Designing a minibinder for a bacterial DUF1330 protein

The target is a bacterial DUF1330 domain-containing protein.

Target sequence: MTTPRPDNSHDAALKGYWIVFATINEPSRFGNYTSVAGPLIAAQGGRVLARGDVATVVEGAVPGRPYLIEFPSYAAAQACFNSADYQEAIALRDGVAQFQIVIVEGFVPPAASPR

Starting binder sequence: MSLEEKLEELERIGLRVYKRLKKKYPNAEITAGIYEFPFDEDDYGIYFVIQANGKIIFSLEIKNLEEKEYEKYLQ

In silico complex, binder last:
């Protein structure tokens, strides 16, 4: 007989993340993008958890400087990227930087259930 | 200027701009806030942001206080 587990996971929403690899080709122009994107991402709940100030590639190759940006949820991370304002901001890095972005949902392992 | 002094100046300037924009757009929902998003180690990434109906209409980054681009909003 299995013991029912509490179904209260909705009280602790899983985070959403942008995992970004950035190559900045024209640093003097990158501020055009960051001056718009920074306040926009932050106002939509994004915060930087890692930005590659110290990063070591220990296996394989990575396509750029890594950033980890956390959002309150997977939906919030997607909504920020898909927002009209962010899509407009992308043009400001065209020809200035190359970004590769994946959006993922965070993971918290469920508590082990004794059986 | 210390970071604390820069923050005080940022707020002072931002609130002045906020009051002007609220008067200029009395029918819009105008909100203001301070946000943090540091892109690199040389960047505090602190912004005074004013939104109208959810769209950013003014942003001042703490590192740009000396550029005085905001003065056009205070005329």
């Amino acid at each position: 007989m299995t013991t029912p587990r509490p179904d209260n996971s909705h009280d602790a929403a899983l985070k959403g993340y942008w995992i970004v690899f950035a190559t900045i080709n024209e640093p003097s122009r990158f501020g055009n993008y960051t001056s718009v994107a920074g306040p926009l991402i932050a106002a939509q709940g994004g915060r930087v958890l890692a930005r590659g100030d110290v990063a070591t590639v220990v296996e394989g190759a990575v396509p750029g400087r890594p950033y980890l940006i956390e959002f309150p949820s997977y939906a919030a991370a997607q909504a920020c990227f898909n927002s009209a304002d962010y899509q407009e901001a992308i043009a400001l890095r065209d020809g200035v930087a190359q970004f590769q972005i994946v959006i993922v949902e965070g993971f918290v392992p469920p508590a082990a259930s004794p059986r | 200027m210390s970071l604390e002094e820069k923050l005080e100046e940022l707020e002072r300037i931002g609130l002045r701009v906020y009051k002007r924009l609220k008067k200029k757009y009395p029918n819009a929902e105008i909100t203001a806030g301070i946000y943090e998003f540091p892109f690199d180690e040389d960047d505090y990434g602190i912004y005074f942001v004013i939104q109208a109906n959810g769209k950013i209409i003014f942003s001042l980054e703490i590192k740009n206080l000396e550029e005085k681009e905001y003065e056009k909003y205070l005329q």

Every structure and every effect on binding described here comes from computational prediction, not from measurement.

The first candidate changes the binder's proline 38 to tyrosine and valine 49 to tyrosine. Pro38, in a loop, forms a backbone hydrogen bond with target Arg51, while Val49, on the second strand, rests against target Pro39. Computed binding goes down sharply, and the binder can no longer be placed reliably. The loop may need proline's stiffness, or a tyrosine may be too bulky at either site. The starting design remains the running best.

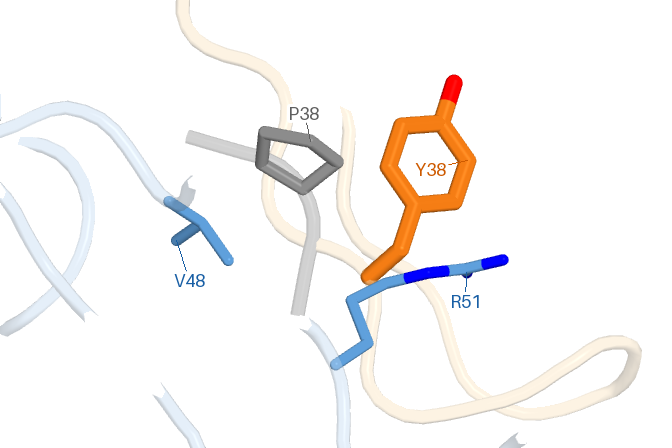
Proline 38 to tyrosine beside target Val48 and Arg51, with the old side chain in gray, the new one in orange and target residues in blue. Only one of the repeated predictions is pictured each time, with dashes for its possible hydrogen bonds; only those that persist from model to model count as bonds in the text.

The next candidate changes proline 38 to aspartate and, in the same binder loop, glutamate 41 to arginine. Glu41 lies against target Asp53, which shares its negative charge. The result is a large fall in computed binding, with no dependable structure for the complex. Arginine ought to suit an acidic neighbor, so suspicion falls on the loss of proline.

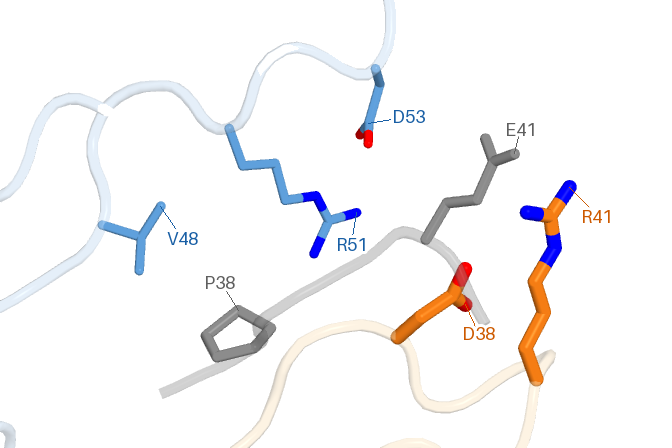
Proline 38 to aspartate and glutamate 41 to arginine, overlaid on the earlier pose near target Val48, Arg51 and Asp53.

On the binder's third strand, Lys55 forms a salt bridge with target Asp85. Changing lysine 55 to glutamate sends computed binding far down and leaves the binder's position uncertain. Reversing the charge probably turns an attraction into a repulsion.

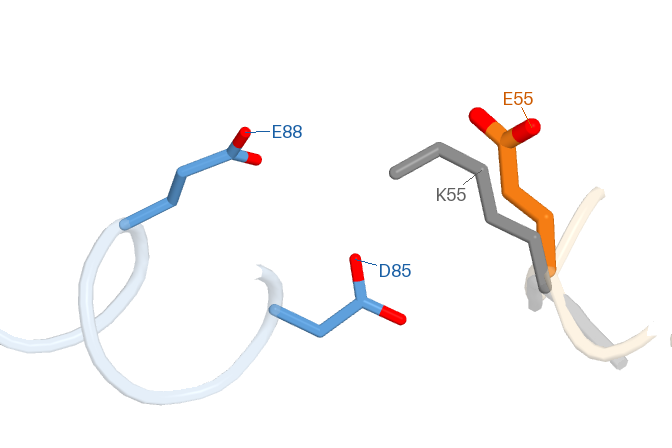
Lysine 55 to glutamate, overlaid on the earlier pose near target Asp85 and Glu88.

Tyrosine 35 to glutamine is then paired with phenylalanine 39 to methionine. Binder Tyr35, on the first strand, covers target Ala42 and Ala43. The loop residue Phe39 lies along target Tyr33, Thr34, Ala37 and Gly38, and its backbone hydrogen bonds to target Tyr67. Computed binding drops steeply, and no clear arrangement emerges. Removing both rings may cost too much nonpolar contact with the target helix.

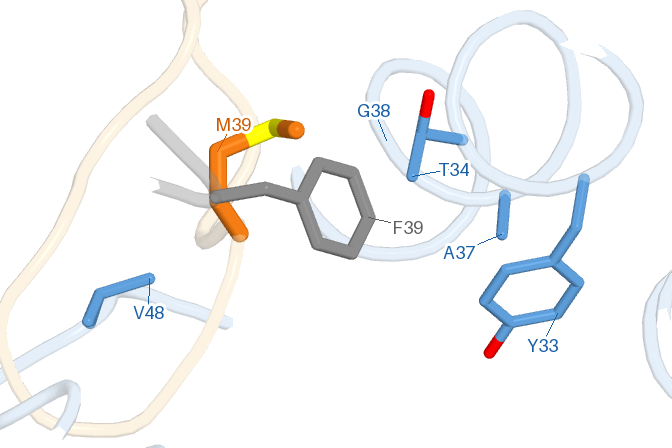
Phenylalanine 39 to methionine, overlaid on the earlier pose near target Tyr33, Thr34, Ala37 and Gly38.

Another candidate combines phenylalanine 37 to tyrosine with glutamate 41 to arginine, the latter facing target Asp53. Binder Phe37 reaches from the loop into a pocket of target Gly38, Ile41, Ala42, Gly46, Arg47, Val48 and Ile69. Computed binding goes down by a wide margin. The new contacts cannot be trusted, but a hydroxyl group would plausibly be costly to bury in such a largely nonpolar site.

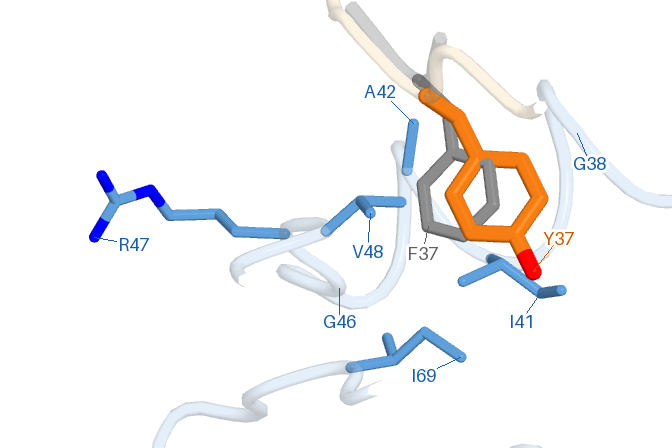
Phenylalanine 37 to tyrosine among target residues including Ile41, Val48 and Ile69.

Glutamate 9 to lysine comes together with tyrosine 47 to phenylalanine. Glu9, in the binder's first helix, makes no lasting contact, whereas Tyr47, on its second strand, leans on target Gly38 and Pro39. Computed binding falls heavily, and the prediction settles on no firm placement. The tyrosine hydroxyl may matter, although an indirect effect of the charge reversal cannot be excluded.

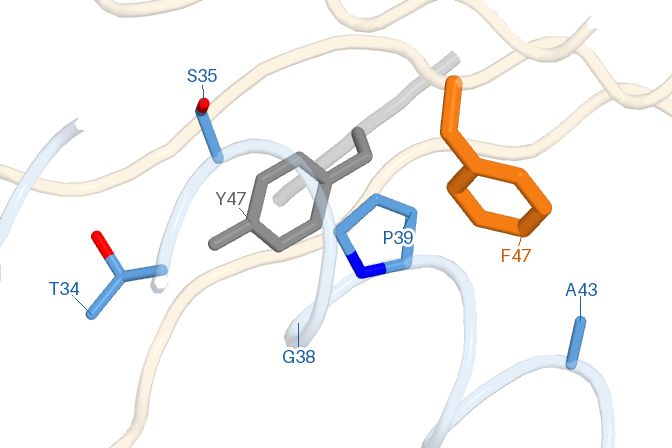
Tyrosine 47 to phenylalanine, overlaid on the earlier pose near target Thr34, Ser35, Gly38 and Pro39.

Back in the binder loop, proline 38 to glycine and glutamate 41 to aspartate alter the residues that meet target Arg51 and Asp53, respectively. This pair takes computed binding a long way down, leaving the interface unresolved. Glycine probably loosens a loop that proline holds in shape, and aspartate retains the unfavorable negative charge.

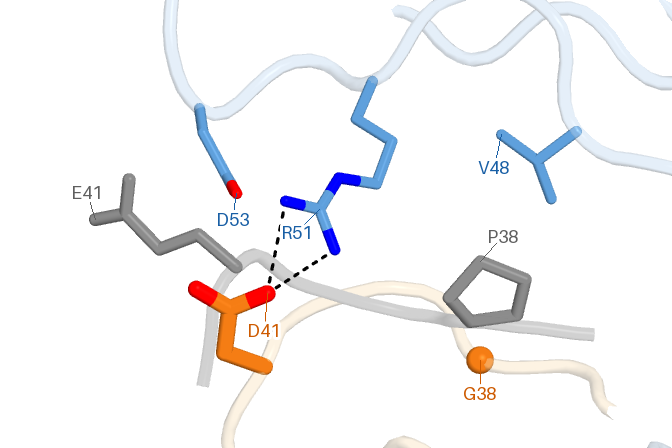
Proline 38 to glycine and glutamate 41 to aspartate, with target Val48, Arg51 and Asp53.

The following candidate changes glutamate 8 to arginine and glutamine 51 to arginine. Binder Glu8, in the first helix, has no regular partner, and Gln51, on the second strand, only grazes target Ala43. Computed binding goes down greatly, with no credible docking. The old contacts do not explain so large a loss. The running best is still the starting design.

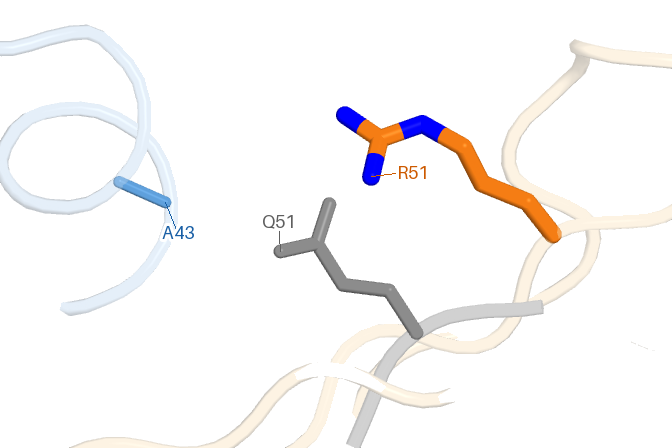
Glutamine 51 to arginine, overlaid on the earlier pose near target Ala43.

Glutamate 41 to arginine now appears with glutamate 61 to aspartate. Binder Glu41 sits against target Asp53, while Glu61, on the third strand, has no consistent contact. Computed binding goes up, and both changes enter the running best. Arg41 forms a salt bridge with target Asp53, and Asp61 still finds no steady partner. Elsewhere, the backbone of binder Phe39 gains a hydrogen bond to target Arg65, and binder Asp40 comes near the like charge of target Asp53. The salt bridge is the likeliest source of the gain, which suggests that the earlier Arg41 candidates suffer from their companion changes.

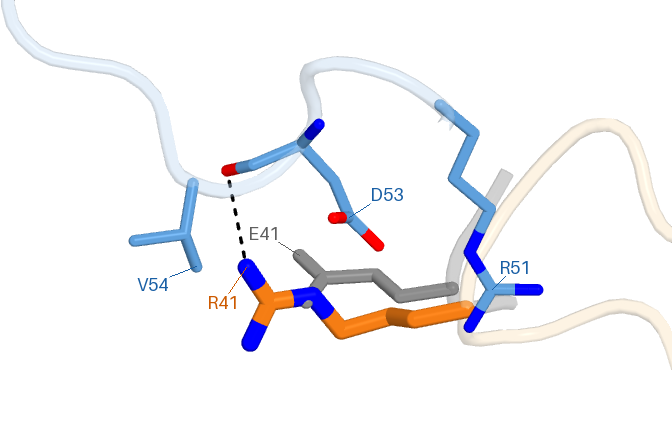
Glutamate 41 to arginine, with target Arg51, Asp53 and Val54.

In this running best, binder Pro38 touches target Val48, and Phe39 still lies along the target helix. Changing proline 38 to tryptophan and phenylalanine 39 to tryptophan brings computed binding down. Trp38 only brushes target Val48. Trp39 keeps the helix contacts and adds target Ile41, but loses the backbone hydrogen bonds to target Arg65 and Tyr67. Binder Arg41 and Ile56 also lose their close fit against target Asp53 and Pro39, respectively. A loop reshaped without its proline could account for these shifts.

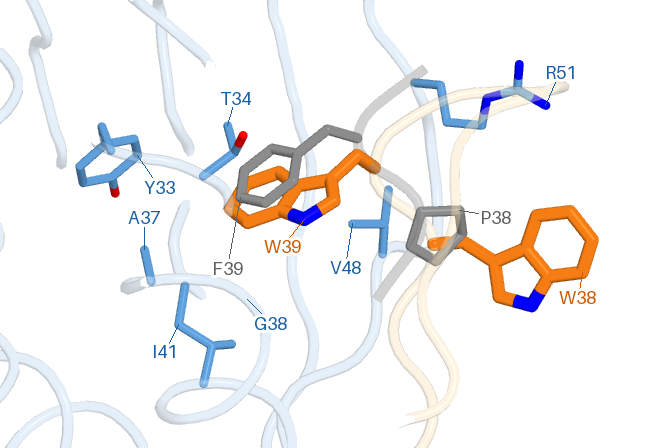
Proline 38 to tryptophan and phenylalanine 39 to tryptophan, with target residues including Tyr33, Ile41 and Val48.

Next come arginine 41 to aspartate, at the salt bridge with target Asp53, and leucine 60 to alanine, at a third-strand position with no stable target contact. Computed binding goes down. Binder Asp41 pairs with target Arg51 but sits near the negative Asp53, and binder Phe37 loses touch with target Ala42. The new salt bridge may not repay the repulsion, and the smaller alanine could also weaken the binder's own fold.

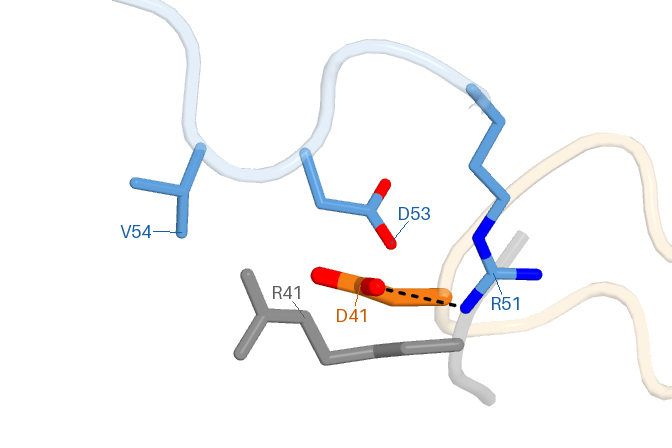
Arginine 41 to aspartate, with target Arg51, Asp53 and Val54.

Binder Ser59, on the third strand, rests against target Pro39. With serine 59 to threonine, computed binding is essentially unchanged, and the running best keeps serine. Thr59 makes the same contact, while binder Ile56 slips off target Pro39, so the added methyl group may simply trade one contact for another.

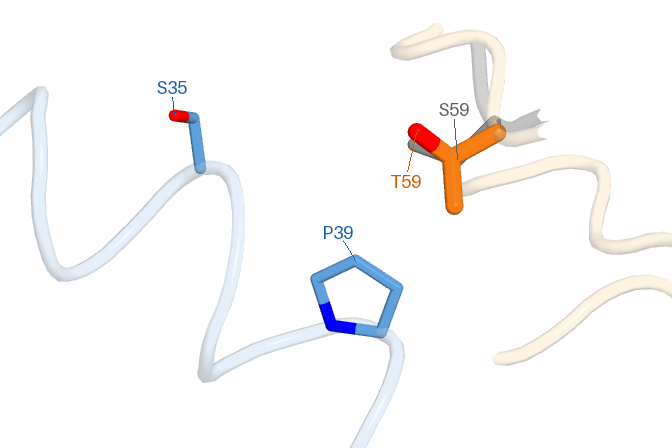
Serine 59 to threonine, with target Ser35 and Pro39.

Tyrosine 35 to alanine and lysine 55 to valine alter both the binder's cover over target Ala42 and Ala43 and its salt bridge to target Asp85. Computed binding plunges, and the complex has no well-defined structure. Alanine is probably too short to fill the space, and valine cannot pair with a charge. Either loss could be responsible.

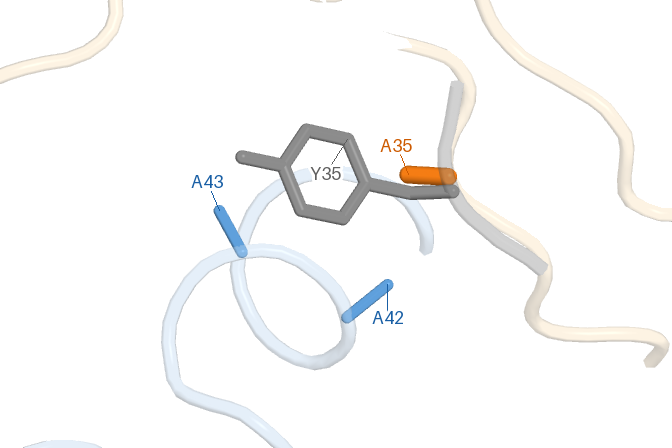
Tyrosine 35 to alanine, with target Ala42 and Ala43.

Tyrosine 35 to methionine, made alone, replaces the same binder ring over target Ala42 and Ala43. Computed binding goes up, and Met35 joins the running best. It touches both alanines, and the surrounding interface shifts. Binder Asp43 gains a hydrogen bond to target Thr34, while binder Tyr47 bonds to that residue's backbone and meets target Ser35. Binder Phe37, Pro38 and Phe39 lose contact with target Ala42, Val48 and Tyr33, respectively. A flexible nonpolar chain may let the binder settle more favorably along the helix.

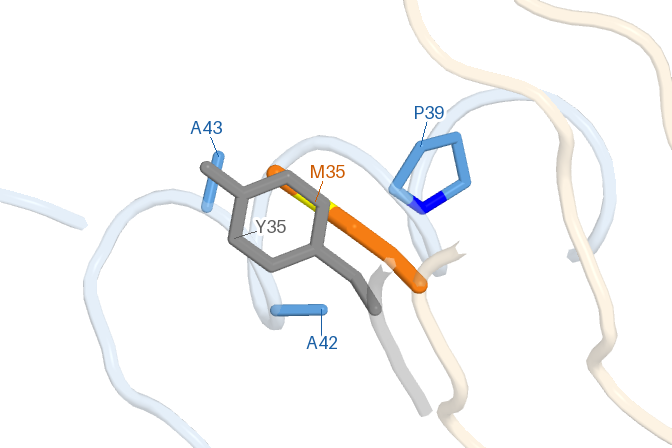
Tyrosine 35 to methionine, with target Pro39, Ala42 and Ala43.

Lysine 55 to tryptophan then replaces the binder's partner for target Asp85. Computed binding goes down steeply, without a convincing placement of the binder. As with glutamate and valine here, the positive charge is gone, which points to the salt bridge as an important anchor.

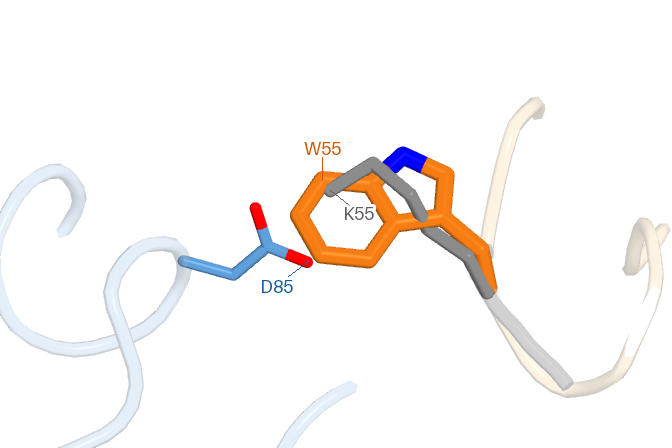
Lysine 55 to tryptophan, overlaid on the earlier pose near target Asp85.

Phenylalanine 39 to glutamate is tried with asparagine 64 to histidine. In the running best, Phe39 touches target Thr34 and Gly38, and Asn64, in a later loop, hydrogen bonds to target Ser35. A large drop in computed binding follows, and the new contacts are uncertain. A carboxylate probably suits this helix face poorly, and histidine may fail to reproduce the hydrogen bond.

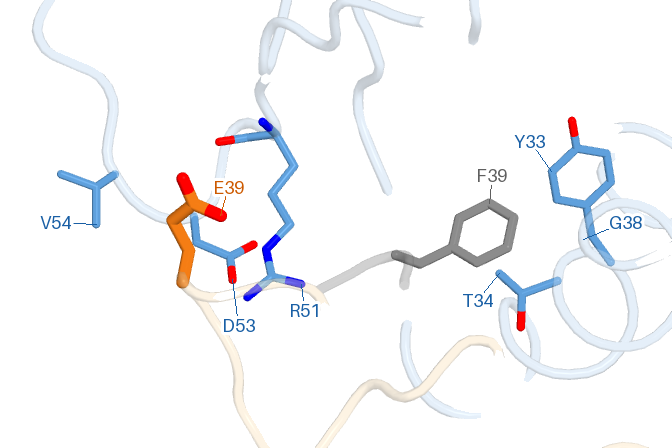
Phenylalanine 39 to glutamate, overlaid on the earlier pose near target Tyr33, Thr34, Gly38 and Asp53.

Another candidate changes phenylalanine 39 to tryptophan, against target Thr34 and Gly38, and lysine 55 to arginine, opposite target Asp85. Computed binding goes up, and both changes are kept. Binder Trp39 extends the contact to target Tyr33 and Ala37, while Arg55 preserves the salt bridge. The broader ring plausibly helps, though arginine may contribute too. The earlier loss with Trp39 may therefore reflect the accompanying replacement of binder Pro38.

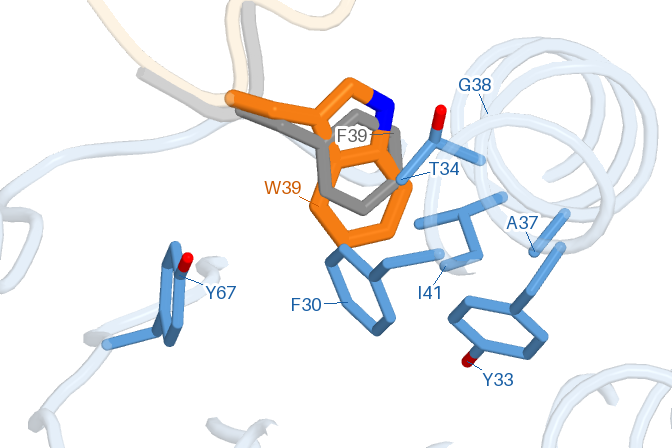
Phenylalanine 39 to tryptophan, with target residues including Tyr33, Thr34, Ala37 and Gly38.

This candidate is the best overall, with computed binding far above that of the starting design. It carries Met35, Trp39, Arg41, Arg55 and Asp61, and its interface is predicted with confidence.

Final binder sequence: MSLEEKLEELERIGLRVYKRLKKKYPNAEITAGIMEFPWDRDDYGIYFVIQANGRIIFSLDIKNLEEKEYEKYLQ

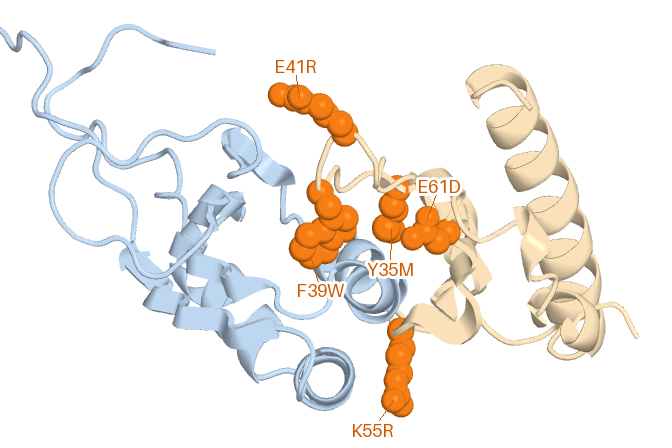
The final complex, with the target in pale blue, the binder in pale orange and side chains that differ from the start as orange spheres.

The predictions favor a binder that covers the target helix around Gly38 with nonpolar side chains. Binder Phe37 fills the pocket by target Ile41, Val48 and Ile69, with Pro38 probably shaping its loop. Binder position 39 suits a large aromatic ring, and position 35 does better with methionine than tyrosine. Binder Tyr47, Ile56 and Ser59 surround target Pro39, with threonine tolerated at 59. In the final model, binder Asp43, Tyr47, Asp61, Lys63 and Asn64 supply hydrogen bonds around target Thr34 and Ser35.

Positive charge is favored at binder position 55, opposite target Asp85, and probably at 41, although the salt bridge to target Asp53 is not among the final model's contacts. The clearest thing to avoid is losing the charge at 55. On the less direct evidence of paired changes, the predictions also disfavor replacing binder Pro38, adding a hydroxyl to Phe37 or removing one from Tyr47, and placing alanine or glutamine at 35, methionine or glutamate at 39, or aspartate at 41.